Substitutions in a minibinder against Methanoculleus endoribonuclease L-PSP

The starting design was a 75-residue minibinder that paired its first strand with the C-terminal strand of endoribonuclease L-PSP from Methanoculleus and rested its helix against a target helix. All structures and outcomes described here were computed, and none was confirmed by experiment.

Target sequence: MSGQIGLDPATGTLLDTVEGEARQAMENPWAVLLEAGLDFSDAVQTRIYLPDLANFETVNAVYAAYFEEPFPVRSTVEISALPRGARVEIEMIARVR

Starting design: EREIYIFVTDNNKVGLLVSDDDDDDFNRIYYLDYENKKLVSPDGETKELSDEDWEILEKIVEKLEKKGLPIYPYE

A model of the two together, with the target as the first chain:
């Protein structure tokens, strides 16, 4: 398993809405990049895992708000399930050197 | 030329990816051997870094470790 779910780091629980989960799924890796001295502008690839592609437009709208051109390469993968009933998972690769 | 990337997930997992050449081997995953200043692959292959590259990576790792974000092997 390569990615994890959009848990609220303070509570360890999923947010109530798909939109909320997607925001947390973006913000958790963002915080890690910032701690490393990087930012989303250093992101070269993202991968979004969705158990239900009906949520694609909602998740995509959340995702797009965090980036400005040029965007990283994005792929979206439909999967059967995520742990704890999560509705979205996001992974990122960012360039260091 | 060598390129260094970090892989991050939405649950604070951090991994290291290194490209050794231009043949698109993003899938080669390494983790750090701090004491020996080497990258170690899951199958035990090791790779030394230049002093310059190591210094960059060490600063990143130090910042992440202070926040409780150790680099994990990618699985």
């Amino acid at each position: 398993m390569s990615g994890q779910i959009g848990l609220d780091p303070a509570t360890g629980t999923l947010l109530d809405t798909v939109e909320g989960e997607a925001r947390q799924a973006m913000e958790n890796p963002w915080a890690v990049l910032l701690e490393a001295g990087l930012d989303f502008s250093d992101a070269v690839q993202t991968r979004i895992y969705l158990p239900d592609l009906a949520n694609f437009e909602t998740v995509n709208a959340v995702y797009a708000a965090y980036f400005e051109e040029p965007f990283p390469v994005r792929s979206t993968v439909e999967i059967s399930a995520l742990p704890r009933g999560a509705r979205v998972e996001i992974e990122m690769i960012a360039r260091v050197r | 030329e060598r390129e260094i990337y970090i892989f991050v997930t939405d649950n604070n997992k951090v991994g290291l990816l290194v490209s050794d050449d231009d043949d698109d081997d993003f899938n080669r995953i390494y983790y750090l051997d701090y004491e020996n200043k080497k990258l170690v692959s899951p199958d035990g292959e090791t790779k030394e870094l230049s002093d310059e590259d190591w210094e960059i990576l060490e600063k990143i790792v130090e910042k992440l470790e202070k926040k409780g974000l150790p680099i994990y092997p990618y699985e």

Binder Ile4, Ile6, Val8 and Asp10 formed backbone hydrogen bonds with target Val96 and Arg97, Ala94, Met92 and Ile90, respectively. Binder Ile6 and Val8 faced the target helix, while binder Tyr5 and Phe7 lay on the other side of the paired strands. The binder helix contributed Asp53, Ile60, Leu64 and Lys67. Each candidate was made from the running best and compared with it.

1. When Lys67Ser was introduced, predicted binding weakened. Lys67, in the binder helix, had lain against target Glu35, and the serine variant could not be placed reliably. Serine probably lacked the length and positive charge that suited this acidic neighbour. The starting design remained the running best.

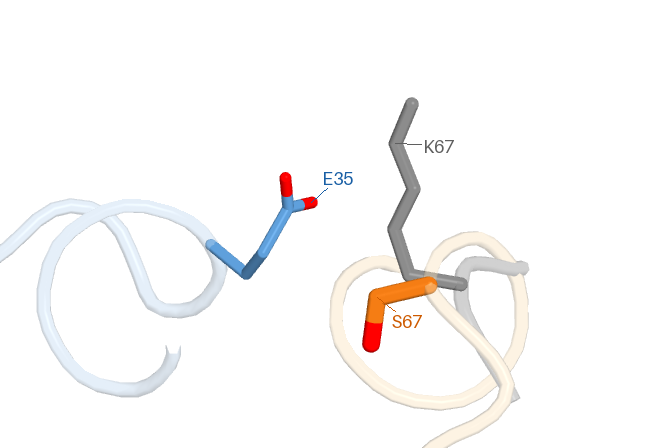
Lys67Ser beside target Glu35, with the old side chain in gray, the new one in orange and the target in blue. In every panel, a dashed line is a polar contact in that particular model; some don't hold up in repeat predictions, and the text doesn't count them.

2. The predicted effect of Phe7Tyr + Asp10Ser was stronger binding. Binder Tyr7 kept the packing against target Glu91 and added a hydrogen bond to it. In the following loop, Ser10 gave up contacts with target Ile5, Gly6, Pro29 and Glu89 but made an extra hydrogen bond to the backbone of target Ile90, where a small hydroxyl may have fitted better than a carboxylate. Binder Ile6 also lost contact with target Leu33. Both substitutions were carried forward.

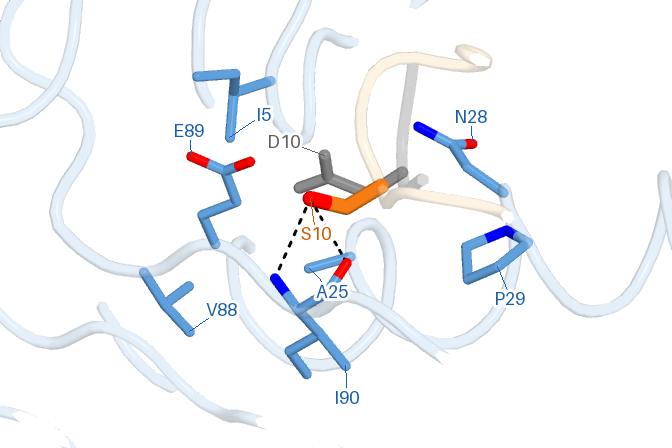
Asp10Ser with target residues including Ala25, Asn28 and Ile90.

3. According to the structural model, Ile4Lys + Tyr5Lys greatly decreased binding. Binder Ile4 had paired with the end of the target strand, and Tyr5 had covered target Val44, Ile93, Ala94 and Arg95. No dependable arrangement emerged with the lysines, plausibly because they brought positive charge to a largely nonpolar surface bordered by arginines. The pair was discarded.

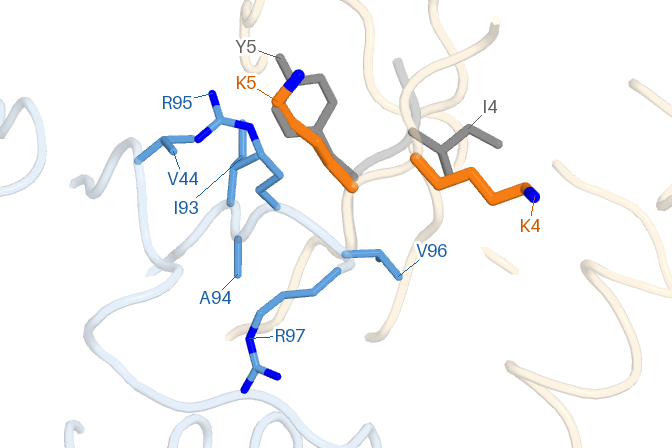
Ile4Lys + Tyr5Lys with target Val44 and Ile93 through Arg97.

4. The model suggested that Val8Trp + Asp53Thr left affinity far lower than before. Binder Val8 had nestled against target Pro29, Val32 and Leu33, and binder Asp53 had formed a salt bridge with target Arg97. The variant's position was uncertain. Tryptophan may have overfilled the space used by valine, although its effect was not isolated. Neither substitution was kept.

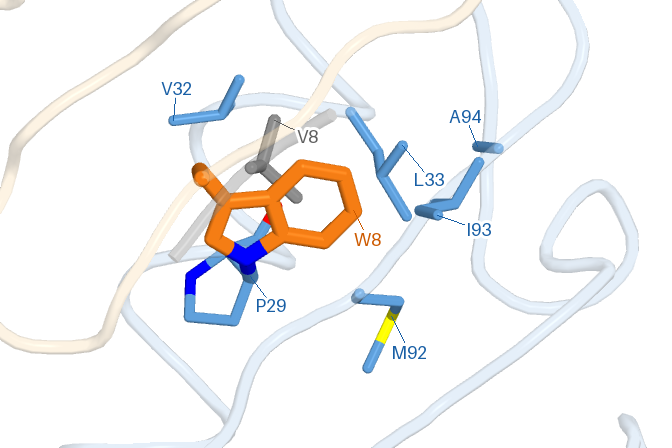
Val8Trp with target residues including Pro29, Val32, Leu33 and Met92.

5. The Glu3Asn + Lys63Arg variant was predicted to be beneficial. On the binder's first strand, Asn3 replaced a salt bridge to target Arg95 with a hydrogen bond. In the binder helix, Lys63 had only grazed target Glu35, whereas the longer arginine hydrogen-bonded to its backbone. Binder Asp24 gained a salt bridge with target Arg95, and binder Phe26 settled against target Val44 and Gln45. Any of these changes could have contributed, and the candidate became the running best.

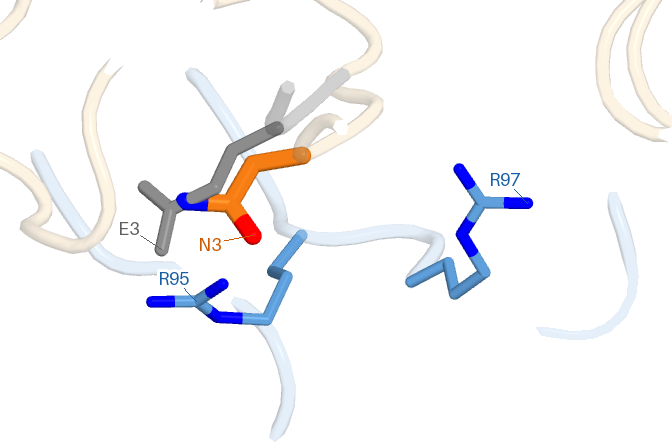
Glu3Asn with target Arg95 and Arg97.

6. When Asp53Glu was introduced, predicted binding improved. The longer side chain in the binder helix lost the salt bridge to target Arg97 and found no lasting partner on the target, and binder Asp24 lost its bridge to target Arg95. The contacts did not explain the gain. Glu53 was carried forward.

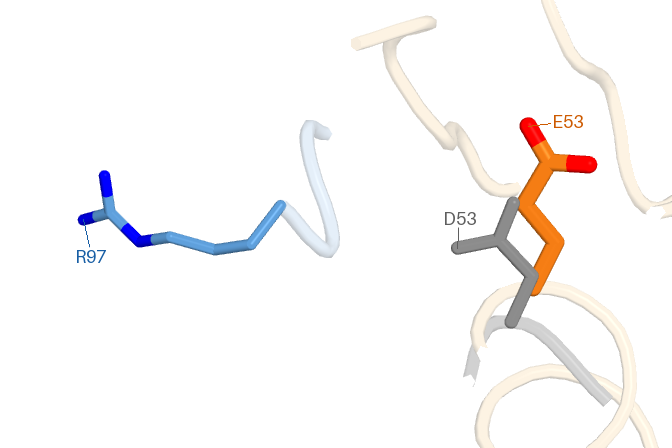
Asp53Glu with target Arg97.

7. The computed effect of Tyr5Val was much weaker binding. Valine still touched target Ile93 and Ala94, but lost tyrosine's packing on target Val44 and Arg95 and its hydrogen bond to the latter. Binder Arg63 also shifted its hydrogen bond from the backbone of target Glu35 to that of Ala36. Valine is nonpolar and suits strands, so the deficit probably lay in its reach. Tyr5 was retained.

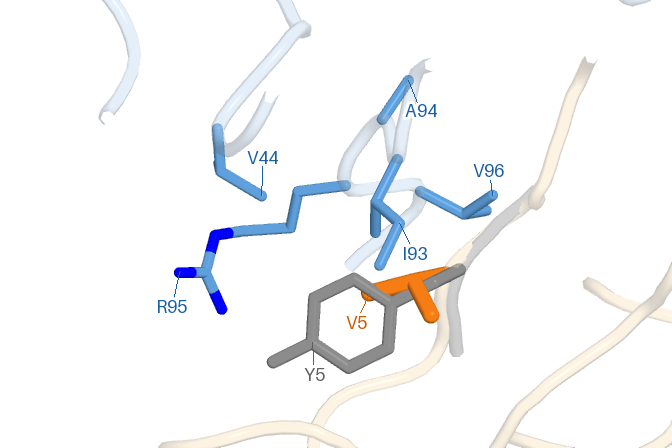
Tyr5Val with target Val44 and Ile93 through Val96.

8. According to the structural model, Ile6Pro sharply decreased binding. Binder Ile6 had packed against target Ala94 and Val96 and paired with the Ala94 backbone, whereas the variant had no well-defined placement. Proline lacks an amide hydrogen and distorts strands, so it probably broke the pairing. It was discarded.

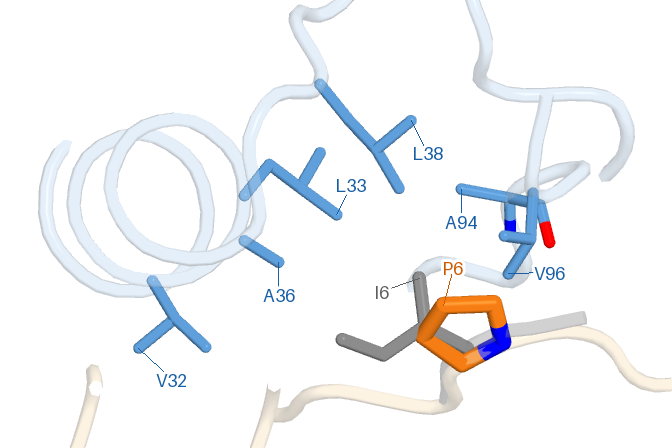
Ile6Pro with target residues including Leu33, Leu38, Ala94 and Val96.

9. The model suggested that Asn12Lys + Gly15Arg left affinity higher than before. On the binder's second strand, Asn12 had scarcely reached target Asn28 and Val32, while the longer lysine lay against both. Position 15 made no consistent target contact before or after, so any contribution was presumably indirect. Binder Tyr7 gained packing on target Ile93 and binder Asp24 recovered its salt bridge, although binder Val14 left target Val32. Both substitutions entered the running best.

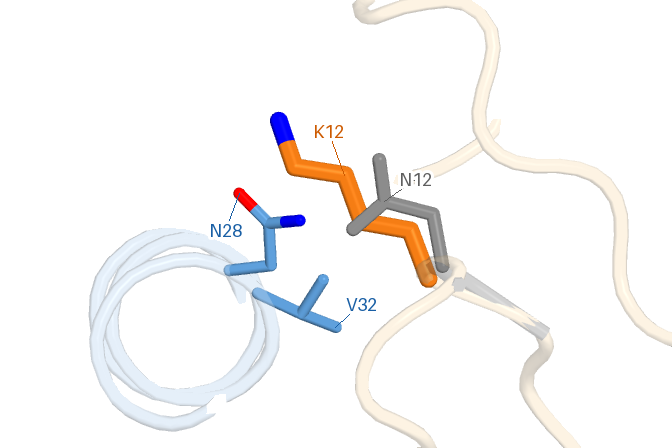
Asn12Lys with target Asn28 and Val32.

10. The Glu52Asp variant was predicted to be inconsequential. Either acid at this position in the binder helix formed a salt bridge with target Arg97, suggesting that length mattered little. Binder Glu1 also came against that arginine. The running best was unchanged.

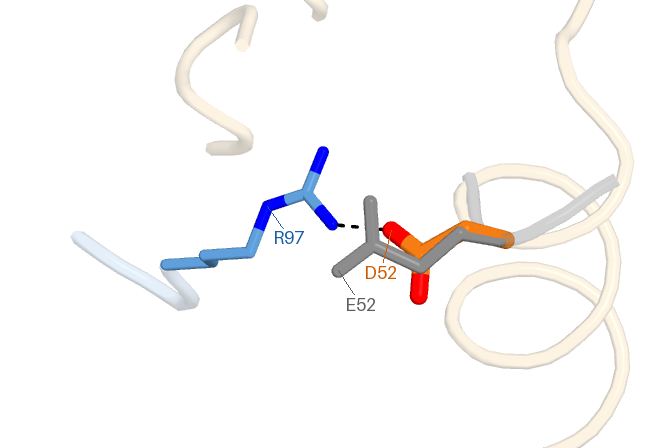
Glu52Asp with target Arg97.

11. When Ile6Ala + Phe26Tyr was introduced, predicted binding weakened. Binder Ala6 preserved the backbone pairing but no longer packed against target Ala94 and Val96. Tyr26, in a binder loop, lost phenylalanine's contacts with target Val44, Gln45 and Ile93, and binder Tyr7 and Leu17 also left Ile93. Reduced nonpolar packing was a likely cause, but could not be assigned to one substitution. Both were dropped.

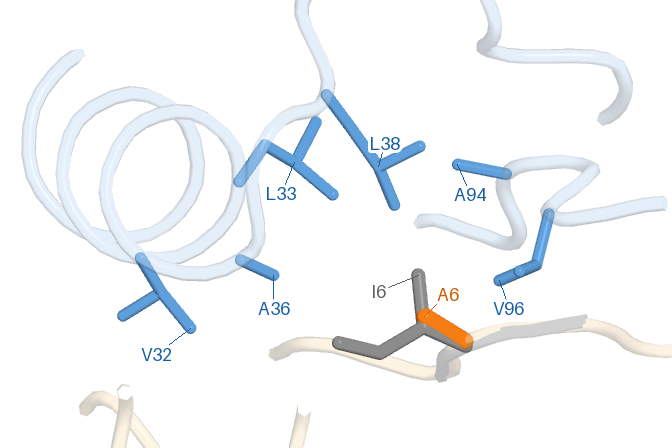
Ile6Ala with target residues including Leu38, Ala94 and Val96.

12. The predicted effect of Ile4Trp + Ile56Gln was far weaker binding. Binder Trp4 held on to target Val96 but lost isoleucine's packing and backbone bond with target Arg97. In the binder helix, Gln56 gave up the packing on that arginine, which also parted from binder Arg2 and Glu52. A bulky ring and a polar replacement may have disturbed this end of the interface. Neither was kept.

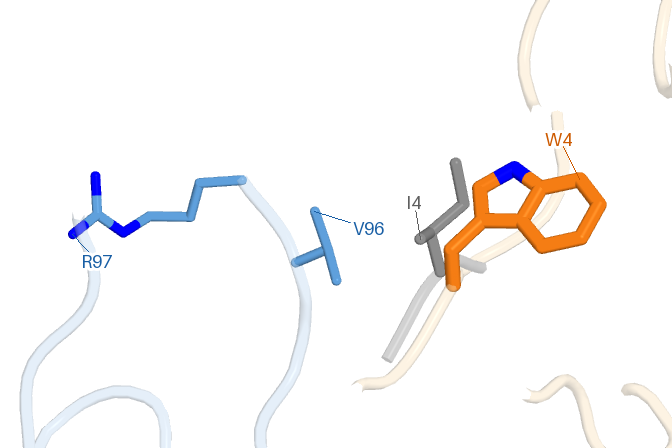
Ile4Trp with target Val96 and Arg97.

13. According to the structural model, Ile4Asn + Lys12Gly decreased binding. Binder Asn4 kept target Val96 but lost Arg97, and binder Gly12 had no side chain to lay against target Asn28 and Val32. Binder Ile6 and Tyr7 also lost some packing, while binder Thr9 and Val14 gained some. Both new residues are poor strand formers, which may have added to the cost. The pair was discarded.

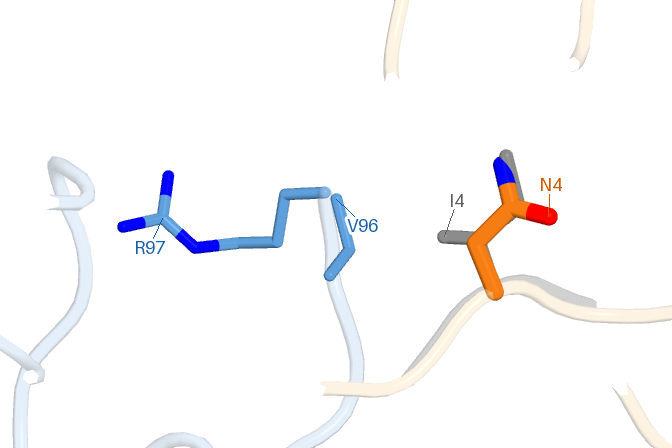
Ile4Asn with target Val96 and Arg97.

14. The model suggested that Ile6Leu + Glu52Asp left affinity about where it was. Binder Leu6 kept the backbone pairing and exchanged packing on target Ala94 and Val96 for packing on target Leu38. Binder Asp52 again bridged to target Arg97. One nonpolar contact apparently stood in for the others, and the running best was retained.

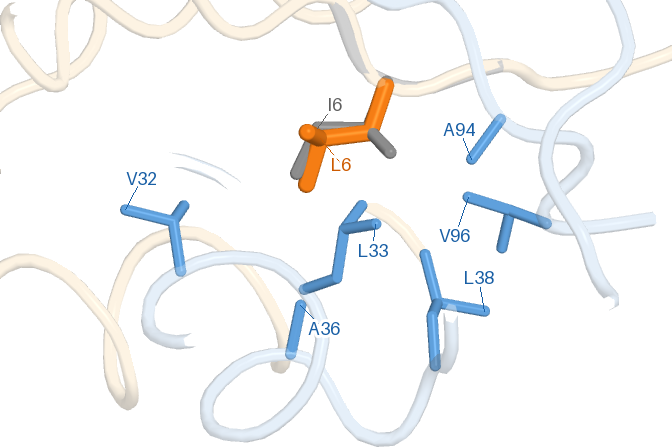
Ile6Leu with target residues including Leu38, Ala94 and Val96.

15. The Arg2Asn + Leu17Gln variant was predicted to make little difference. Binder position 2 bonded to target Arg97 through its backbone, which asparagine could also do. On the binder's second strand, Gln17 only brushed target Ile93, where leucine had packed. Binder Phe26 lost part of its packing and Asp24 its salt bridge, suggesting that these contacts were dispensable. The candidate was not adopted.

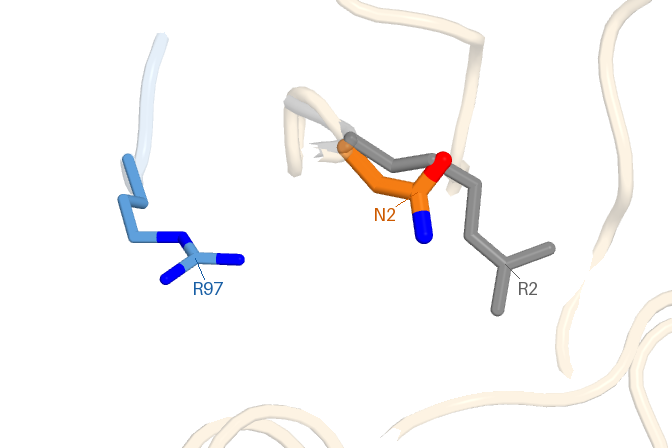
Arg2Asn with target Arg97.

16. When Ile4Leu + Tyr7Trp was introduced, predicted binding stayed about the same. Binder Trp7 still covered target Glu91 and Ile93, without the hydrogen bond. Binder Leu4 kept target Val96, but target Arg97 lost its contacts with binder positions 2, 4 and 52. Those losses alone were therefore unlikely to explain candidates 12 and 13. The running best stood.

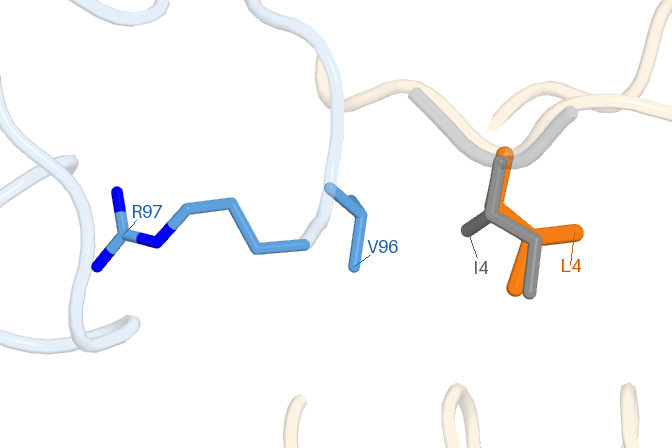
Ile4Leu with target Val96 and Arg97.

17. The computed effect of Tyr7Phe was neither stronger nor weaker binding. Phenylalanine kept the ring against target Glu91 and Ile93 and lost only the hydrogen bond to Glu91. This pointed to Asp10Ser as the source of the gain in candidate 2, although the surrounding sequence had since changed. Tyr7 was retained.

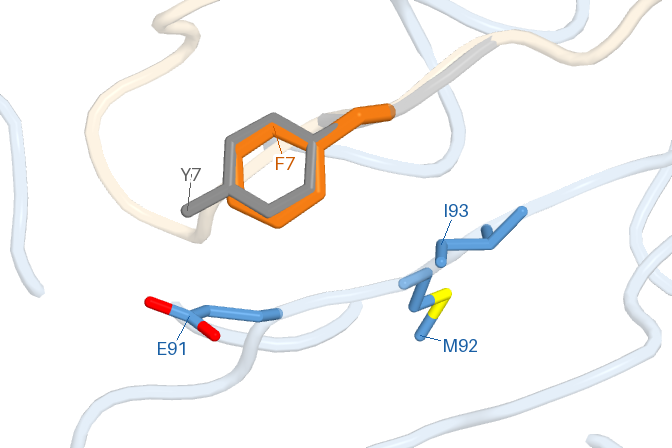
Tyr7Phe with target Glu91, Met92 and Ile93.

The best design overall was candidate 9, which carried Glu3Asn + Phe7Tyr + Asp10Ser + Asn12Lys + Gly15Arg + Asp53Glu + Lys63Arg. It was predicted to bind far better than the starting design, and its interface was modelled with confidence.

Final design: ERNIYIYVTSNKKVRLLVSDDDDDDFNRIYYLDYENKKLVSPDGETKELSDEEWEILEKIVERLEKKGLPIYPYE

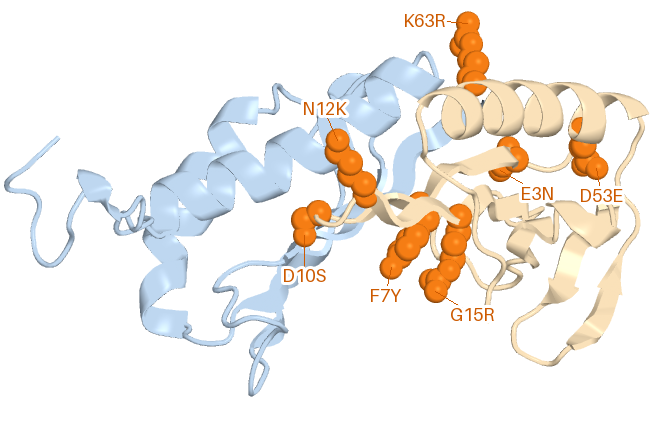
The final complex, with the target in pale blue, the binder in pale orange and the side chains that differ from the start as orange spheres.

The predictions favored a binder strand paired with the target from Ile90 to Arg97, with binder positions 4 to 10 carrying the core of the interface. They preferred isoleucine or leucine at 4 and 6, tyrosine's long aromatic side chain at 5, a compact valine at 8 and probably a small hydroxyl at 10. Position 7 accepted each aromatic residue tried. Around this core, the favored design placed a long side chain at binder position 12 against target Asn28 and Val32, and basic residues at 63 and 67 near target Glu35. It also had nonpolar residues at binder positions 26 and 56 and, for unclear reasons, glutamate at 53.

The clearest substitutions to avoid in the binder were proline at 6, valine at 5 and serine at 67. Lysines at 4 and 5, tryptophan at 4 or 8, asparagine at 4 and alanine at 6 were also disfavored in the predictions, although each was seen only alongside another substitution.